An arginine sits at the rim of a greasy patch on this bacterial acyltransferase, placing a positive charge beside helices rich in leucine and phenylalanine. A minibinder of 64 residues was varied against this site, with each round applying changes to the template, meaning the best design so far. All structures and outcomes here were predicted rather than measured, and real binding may differ.

Target sequence: MSNLLKEIHYQFRFALPIWFFLLLMNFLPDIGPIIRLRGLLISLFLPGRPKKLLIGRDVTLLSINKLRLGKDVYIAKGCWLNAVGGITFEDEVILAPYVVMSSTNHGFKDGSVKRGGSHPAPIVIKYGTWIAAHSVIAAGTIVGKGNIIGANSVVTKNTPDNVIMAGLPAKVVKDRVDNPSSISSKHDVVVK

Starting binder: SIEKAAQLARRAMLEAESEQEYDRLIDELFDEVDRVLEAAGDEGNQDIVIFQIGIRIFEKFILN

Modelled complex:
């Protein structure tokens, strides 16, 4: 009875406005002020209106009513996020370009993926994690806080806190330790 | 008002001289957004108003 009305509301409240502003902003270059403006405009429509959101060009956000972002999140150019099963980023998560996350899998029935349906499962990226370029996070995965997920990695299982993960499939390479106090560029926090 | 929200966004994006000033202006912006949405009443009006706020912010940034 109200499912059609709920779908229409979802389209006009979440999907269409975000699609429109991402399209409109796609004609502008990926420079600091524009990345900040893109994040602000998108944050108006996201649940919880996350503060200090930064969004690069060519980002795709699906099922954004199920996308929860903390403060100071950066989603760089070309990231593709399908939150149908839920996606949560805690504060200060950074996605490098072309990171892919889909919070759903497909089942199989009678030997066919078309017959097995969608199997959503949430993804959580915990505080302060950096996911490097071209990495993939599988549905149902919790990535621990303070991680580095190396470029071109495929994370298929939960990760411990404060580790460096890499590979296809990703494995712990070593503990991540804080950099020495000589890092003077903490205030230049946009990571490409 | 929608105009006030757009002005706050513009000041935050183009005129803030510190991270503290930016944060304050963004907080004021989101408070103003909440006030405007509350005044709009039902969900249909709120959907229209929040889209209008986004358009005005974009215009203020691009067109000054």
């Amino acid at each position: 009875m109200s499912n059609l009305l709920k779908e229409i509301h979802y389209q006009f409240r979440f999907a269409l406005p975000i699609w429109f502003f991402l399209l409109l902003m796609n004609f502008l270059p990926d420079i600091g002020p524009i990345i900040r403006l893109r994040g602000l405009l998108i944050s108006l429509f996201l649940p919880g209106r996350p503060k200090k959101l930064l969004i690069g060009r060519d980002v795709t956000l699906l099922s954004i009513n199920k996308l929860r972002l903390g403060k100071d999140v950066y989603i760089a150019k070309g990231c593709w996020l399908n939150a149908v099963g839920g996606i949560t980023f805690e504060d200060e998560v950074i996605l490098a370009p072309y990171v892919v996350m889909s919070s759903t899998n497909h089942g199989f029935k009678d030997g066919s993926v078309k017959r097995g349906g969608s199997h959503p499962a949430p993804i959580v990226i915990k505080y302060g994690t950096w996911i490097a370029a071209h990495s993939v996070i599988a549905a149902g995965t919790i990535v621990g806080k303070g991680n580095i997920i190396g470029a071109n990695s495929v994370v298929t299982k939960n990760t411990p806190d404060n580790v460096i993960m890499a590979g296809l499939p990703a494995k712990v390479v070593k503990d991540r330790v804080d950099n020495p106090s000589s890092i003077s560029s903490k205030h230049d926090v946009v990571v490409k | 008002s929608i105009e006030k929200a757009a002005q706050l966004a513009r000041r935050a994006m183009l005129e803030a001289e510190s991270e503290q000033e930016y944060d304050r202006l963004i907080d004021e912006l989101f408070d103003e957004v909440d006030r405007v949405l509350e005044a709009a009443g039902d969900e249909g009006n709120q959907d229209i108003v929040i889209f209008q706020i986004g358009i005005r912010i974009f215009e203020k940034f691009i067109l000054n």

That arginine, the target's Arg13, lay against the binder's third helix, which also covered target Phe20, Phe21, Leu24, Leu41 and their neighbours. The binder's second helix presented acidic side chains to a target loop bearing Arg49, Lys51 and Lys52, while its first helix contributed Met13.

## Round 1: I26V/L29E

The changes I26V/L29E, both in helix 2, were predicted to diminish binding sharply. Binder Leu29 had rested on target Leu40, which Ile26 only grazed. The variant could not be placed reliably on the target, so its contacts are unknown. A carboxylate beside a leucine is plausibly costly, although the two changes were not separated.

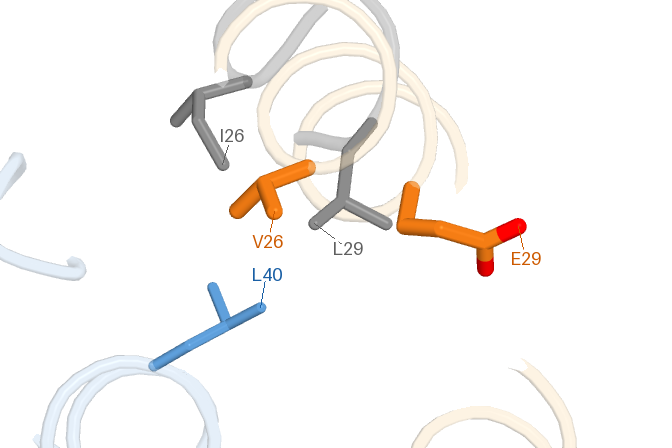
I26V/L29E with the variant laid onto the earlier design's pose, showing old side chains in gray, new ones in orange and target Leu40 in blue. These views use one predicted model apiece and draw its polar contacts as dashes; the text goes by what most predictions agree on, which may be fewer bonds.

## Round 2: D27E/D47R

With D27E/D47R, predicted affinity was far lower. In helix 2, Glu27 preserved the salt bridge to target Lys51. In helix 3, Asp47 had hydrogen-bonded to target His9 and touched Arg13, whereas Arg47 lay against target Phe14. Reversing a charge near an arginine seems the likelier culprit, but it was not tested alone.

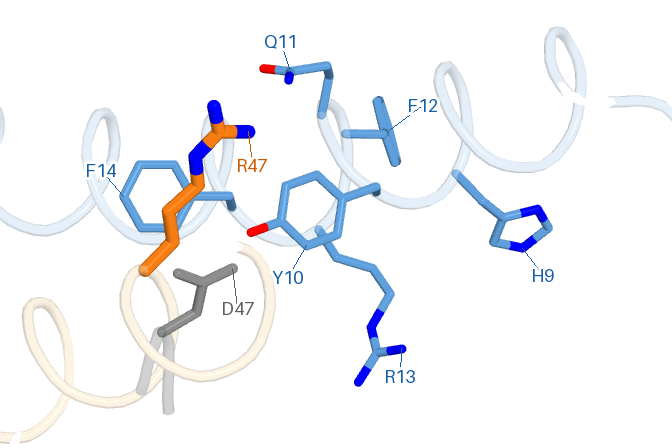
D47R beside the target stretch from His9 to Phe14.

## Round 3: I55M

I55M, in helix 3, was predicted to boost binding, and this variant became the template. Methionine met the same target rings as isoleucine, Phe20 and Phe21, so its flexible, unbranched chain may simply have fitted them better. Elsewhere, binder Tyr22 and Ile57 gained contacts with target Lys52 and Leu40, while some packing against target His9, Arg13 and Pro17 was lost.

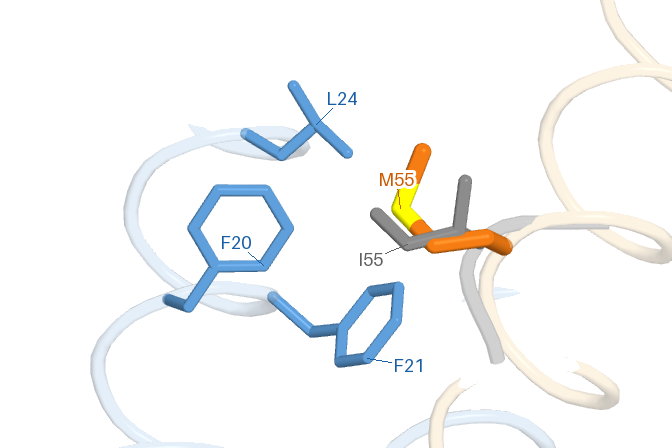
I55M with target Phe20, Phe21 and Leu24.

## Round 4: E43F

Predicted affinity decreased with E43F. Glu43, in helix 3, had only brushed target His9, and the phenylalanine lay against both His9 and Met1. Other contacts shifted too, with binder Phe30 trading target Lys51 for Leu44 and binder Ile57 leaving target Leu40. Extra contact at the edge of an interface may not repay a disturbance at its centre.

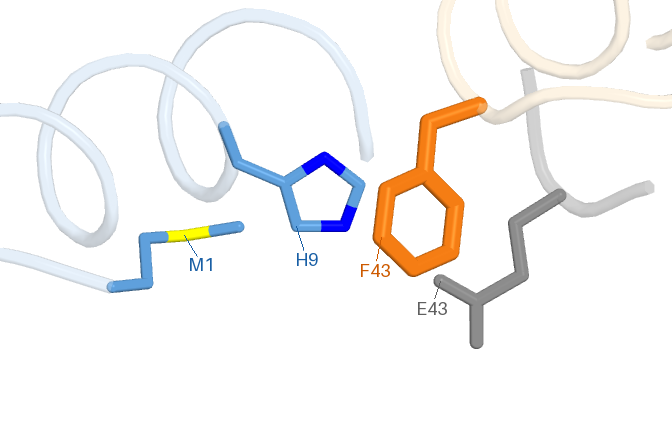
E43F with target Met1 and His9.

## Round 5: F58M

F58M lowered predicted affinity. Phe58, in helix 3, had nestled among target Leu24, Met25 and Leu41. Methionine kept those partners and added target Phe21, so the contacts alone do not explain the loss. A broad, rigid ring may fill this space better than a thin chain.

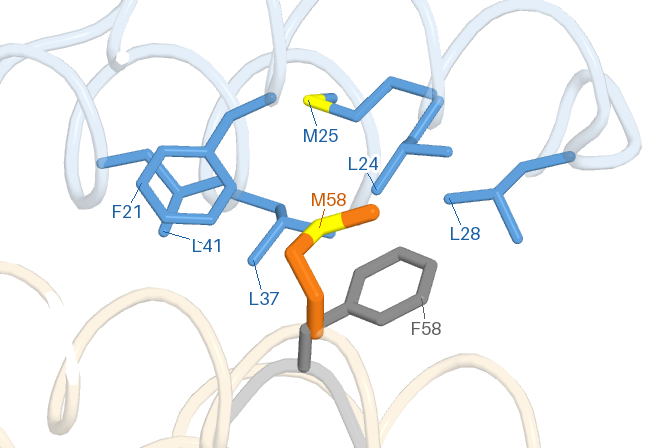
F58M among target Phe21, Leu24, Met25 and Leu41.

## Round 6: D23Q/F58M/F61Y

Together, D23Q/F58M/F61Y were predicted to diminish binding greatly. In helix 2, Gln23 offered target Lys52 a hydrogen bond in place of a salt bridge. In helix 3, Met58 lost target Leu41, and Tyr61 lost target Pro33 while retaining Ile34 and Leu37. F58M had been unfavourable alone, and the larger drop suggests a further cost from one or both companions.

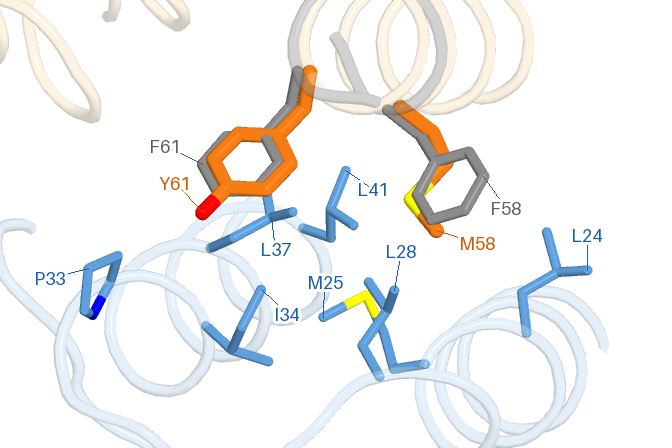
F58M/F61Y with target Leu24, Met25, Pro33, Ile34, Leu37 and Leu41.

## Round 7: L29I/I50R

Predicted affinity increased with L29I/I50R, and both changes entered the template. Binder Ile29 stayed on target Leu40. In helix 3, Arg50 retained isoleucine's contacts with target Leu44 and Phe45 and also reached Arg13, despite their like charges. Arginine's long hydrocarbon stem can serve as a packing surface, which may have offset the repulsion. Binder Leu14, Ile26 and Val33 gained contacts as well, and neither change can take sole credit.

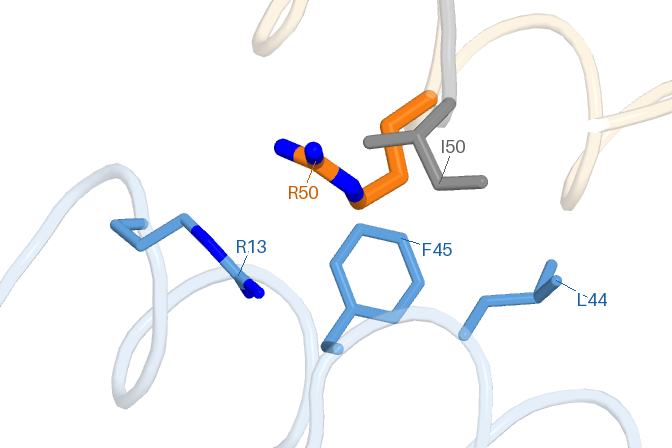
I50R with target Arg13, Leu44 and Phe45.

## Round 8: R50E/G54E

R50E/G54E gave much lower predicted affinity. Binder Glu50 formed a salt bridge with target Arg13 but gave up Leu44 and Phe45. One helical turn along, Gly54 had scarcely touched target Phe21, Leu41 and Leu44, and its replacement pressed against these and Phe45. Burying a charge in that oily space probably outweighed the new ion pair.

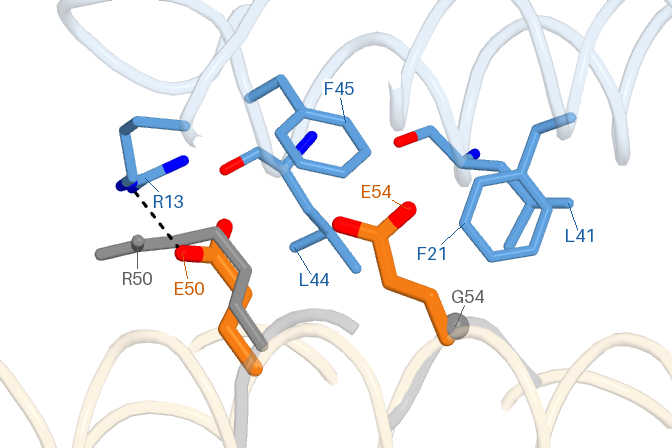
R50E/G54E with target Arg13, Phe21, Leu41, Leu44 and Phe45.

## Round 9: I26D/R50E/F51S

Predicted affinity decreased steeply with I26D/R50E/F51S. Binder Asp26 lost isoleucine's contact with target Lys51 but hydrogen-bonded to the Lys52 backbone, and binder Glu50 paired this time with target Arg49. In helix 3, Phe51 had lain against target Phe20 and Phe21, whereas serine merely skimmed Phe45. The new polar bonds apparently could not make up for the lost packing.

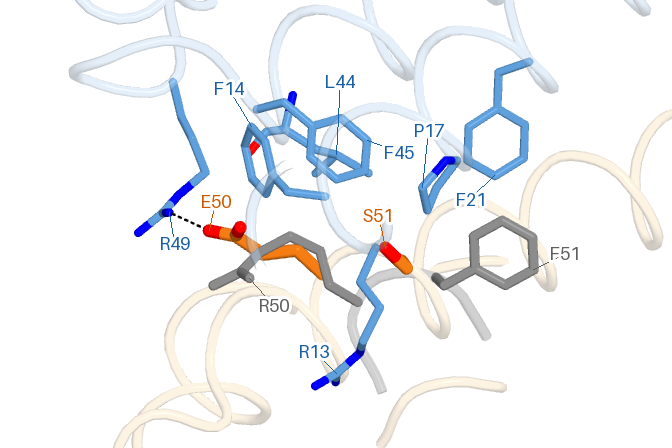
R50E/F51S with target Arg13, Phe21, Phe45 and Arg49.

## Round 10: R50I/F61V

R50I/F61V left predicted affinity about the same, and the template stayed. Binder Ile50 kept target Leu44 and Phe45 without approaching Arg13. The smaller Val61 held only target Leu37, letting go of Pro33 and Ile34, while neighbouring binder Ile62 gained target Leu28 and Leu37. Both changes could have been neutral, or their effects could have cancelled.

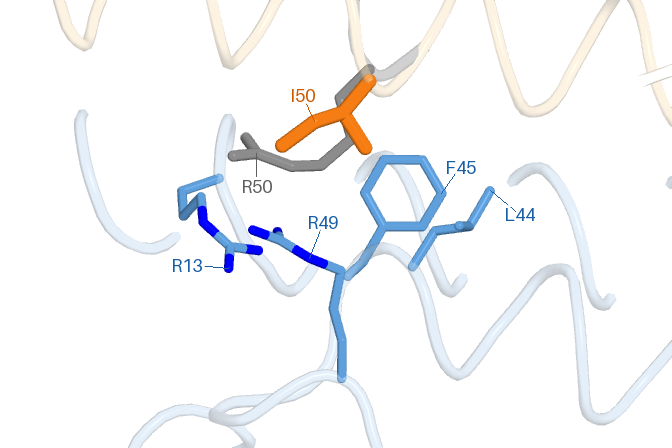
R50I with target Arg13, Leu44, Phe45 and Arg49.

## Round 11: Y22F/R50K/F51S

Y22F/R50K/F51S was predicted to diminish binding severely. In helix 2, Phe22 kept tyrosine's contacts with target Arg36 and Lys52. Binder Lys50 left target Arg13, stayed on Phe45 and hydrogen-bonded to the Leu44 backbone. Binder Ser51 again lost the packing against target Phe20 and Phe21. Two large drops sharing F51S point to the value of that ring, though both also replaced Arg50.

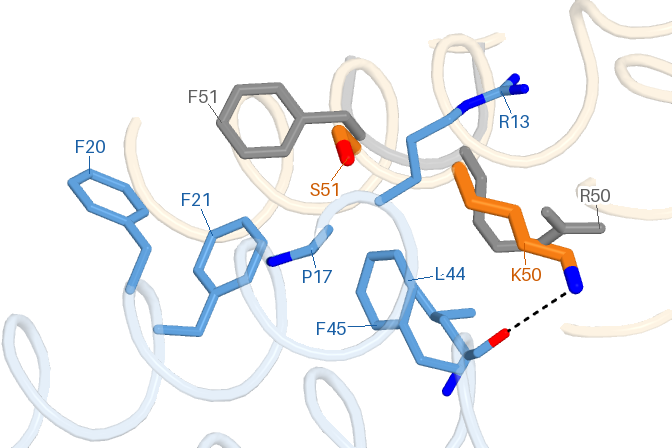
R50K/F51S with target Arg13, Phe20, Phe21, Leu44 and Phe45.

## Round 12: I26E

Predicted affinity was essentially unchanged by I26E, which was not kept. Binder Ile26 had leaned on target Lys51 and Lys52. Glutamate still touched the first and hydrogen-bonded to the backbone of the second, but binder Asp23 lost its salt bridge to that same Lys52. One polar interaction may just have replaced another.

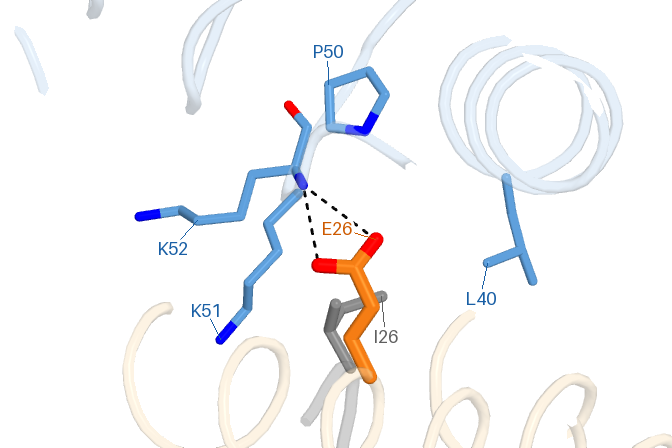
I26E with target Leu40, Pro50, Lys51 and Lys52.

## Round 13: E19M/D34L

With E19M/D34L, both in helix 2, predicted affinity was lower. Glu19 and Asp34 had formed salt bridges with target Lys52 and Arg49, respectively. Met19 settled instead against target Gly32 and Pro33, and Leu34 hardly reached its former partner. Binder Met13 also slipped off target Arg36 and Leu40. Hydrophobic side chains seem poor substitutes for acids facing this basic loop.

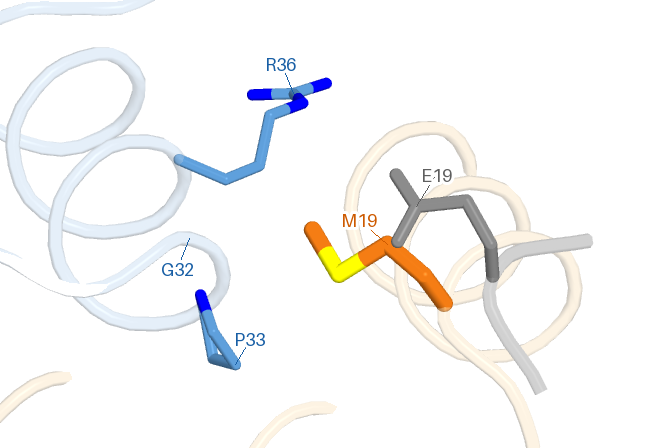
E19M with target Gly32, Pro33 and Arg36, the old binder laid onto the new pose.

## Round 14: F30W

F30W made little difference to predicted affinity, so the template kept phenylalanine. In helix 2, Phe30 had touched target Leu40, Arg49 and Lys51. Tryptophan exchanged Lys51 for target Ser43 and Leu44, with a hydrogen bond to Arg49 present in both designs. There appeared to be room for a larger ring but no clear reward.

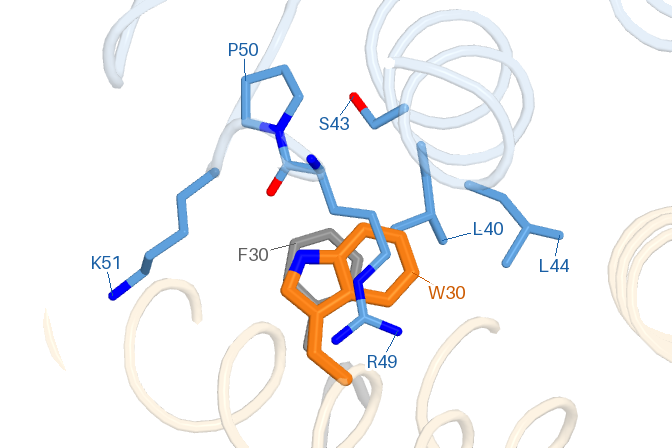
F30W with target Leu40, Ser43, Leu44, Arg49 and Lys51.

## Round 15: D34P/F51M/G54N

D34P/F51M/G54N brought a large decrease in predicted affinity. Binder Pro34 lost the salt bridge to target Arg49, and proline also tends to disrupt helices. Binder Met51 touched target Pro17, Phe21 and Phe45 but no longer Phe20. Binder Asn54 hydrogen-bonded to the backbone of target Leu41, yet put a polar group against Phe21 and Leu41 where glycine had taken almost no room. Any of these could have contributed.

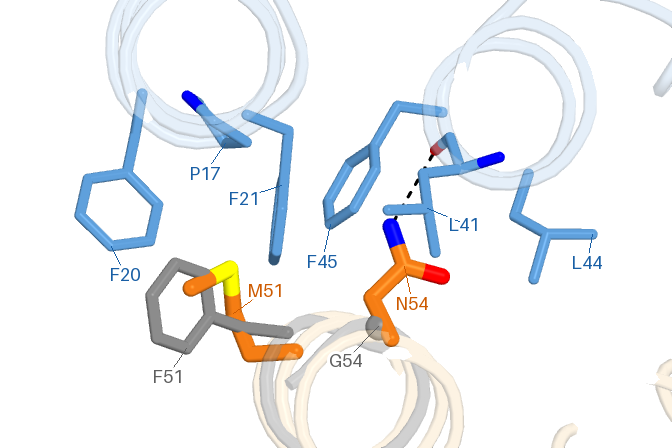
F51M/G54N with target Pro17, Phe20, Phe21, Leu41 and Phe45.

## Round 16: M13V

Predicted affinity held steady with M13V, and the change was not carried forward. From helix 1, valine kept methionine's contacts with target Arg36 and Leu37 and swapped Leu40 for Pro33. This position seemed to tolerate a shorter hydrophobic side chain.

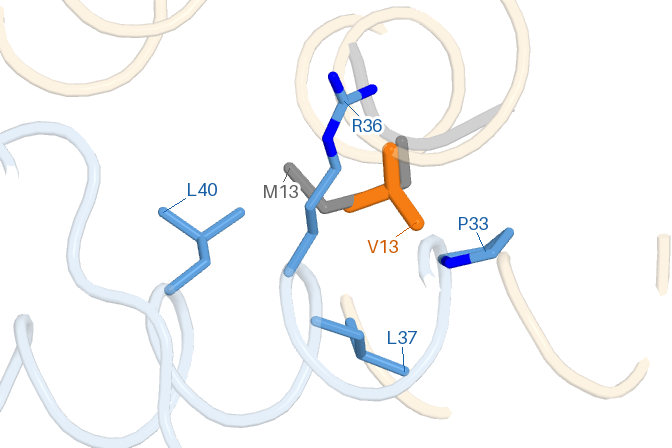
M13V with target Pro33, Arg36, Leu37 and Leu40.

## Round 17: Q20K/V49A/F61V

Q20K/V49A/F61V was predicted to boost binding and became the template. Binder positions 20, in helix 2, and 49, in helix 3, had no consistent target contact before or after. As in round 10, Val61 kept only target Leu37, while binder Ile62 gained target Leu28 and Leu37. Removing the ring may have let the helix end settle differently, although indirect effects of the other two changes cannot be excluded.

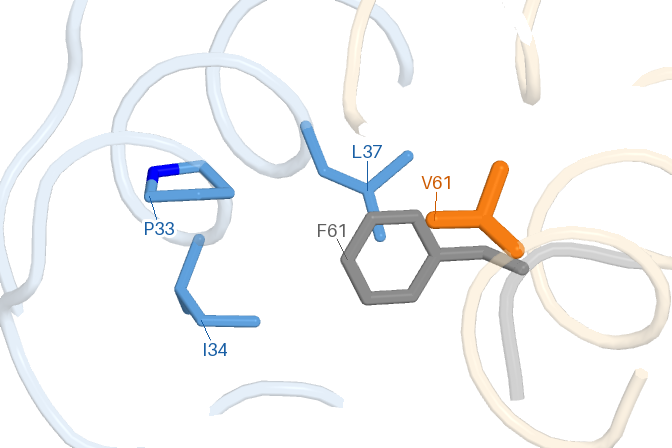
F61V with target Pro33, Ile34 and Leu37.

## Round 18: E19D/K20E/D34E

After E19D/K20E/D34E, predicted affinity was much the same, and the template was retained. The shorter Asp19 lost the salt bridge to target Lys52, binder position 20 still had no lasting contact, and Glu34 preserved the pairing with target Arg49. The bridge from position 19 may have been dispensable because binder Asp23 served the same lysine.

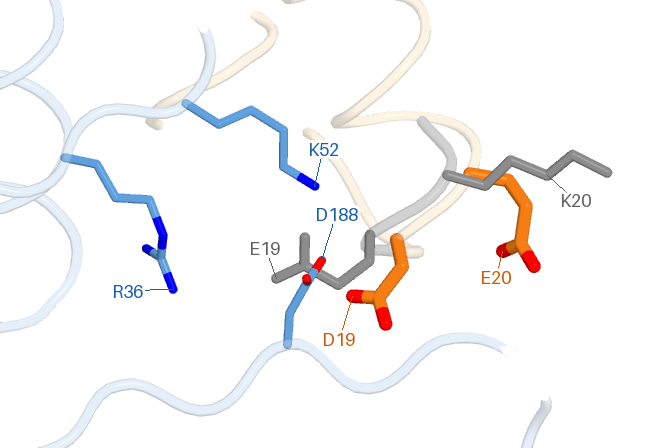
E19D/K20E with target Arg36, Lys52 and Asp188.

## The resulting design

The best design overall came from round 17. It carried Q20K/L29I/V49A/I50R/I55M/F61V, and its predicted affinity was far higher than that of the start, with a confidently modelled interface.

Final binder: SIEKAAQLARRAMLEAESEKEYDRLIDEIFDEVDRVLEAAGDEGNQDIARFQIGMRIFEKVILN

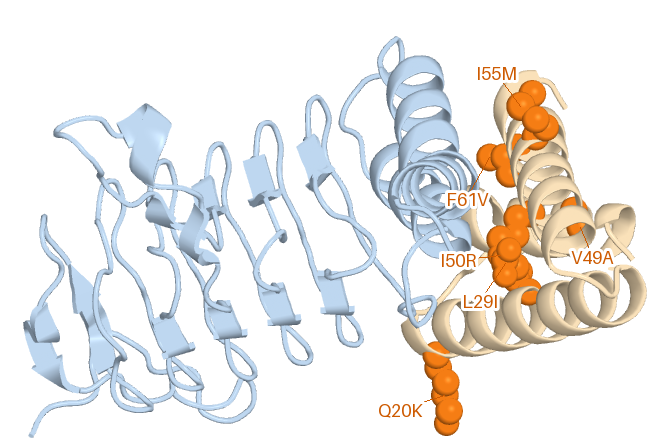
The final complex, with the target in pale blue, the binder in pale orange and side chains that differ from the start as orange spheres.

## What this target wants

The predictions favor a hydrophobic face on binder helix 3: Phe51 and a flexible Met55 against target Phe20 and Phe21, and an aromatic Phe58 among target Leu24, Met25 and Leu41. Binder Ile57, Val61 and Ile62 extend that face. At position 50, the best designs had arginine, with isoleucine a workable alternative.

On helix 2, they favor an aromatic ring at 30, an aliphatic side chain at 29, and acids at 23, 27 and 34 facing target Lys52, Lys51 and Arg49. Binder positions 13, 19 and 26 allowed some variation.

The predictions argue against methionine at 58 and phenylalanine at 43. With less certainty, because the changes came in groups, they also argue against serine at 51, a charge at 29, arginine at 47, loss of the acid at 34, and a larger polar residue in place of Gly54. New salt bridges or hydrogen bonds did not rescue variants that disturbed the hydrophobic centre.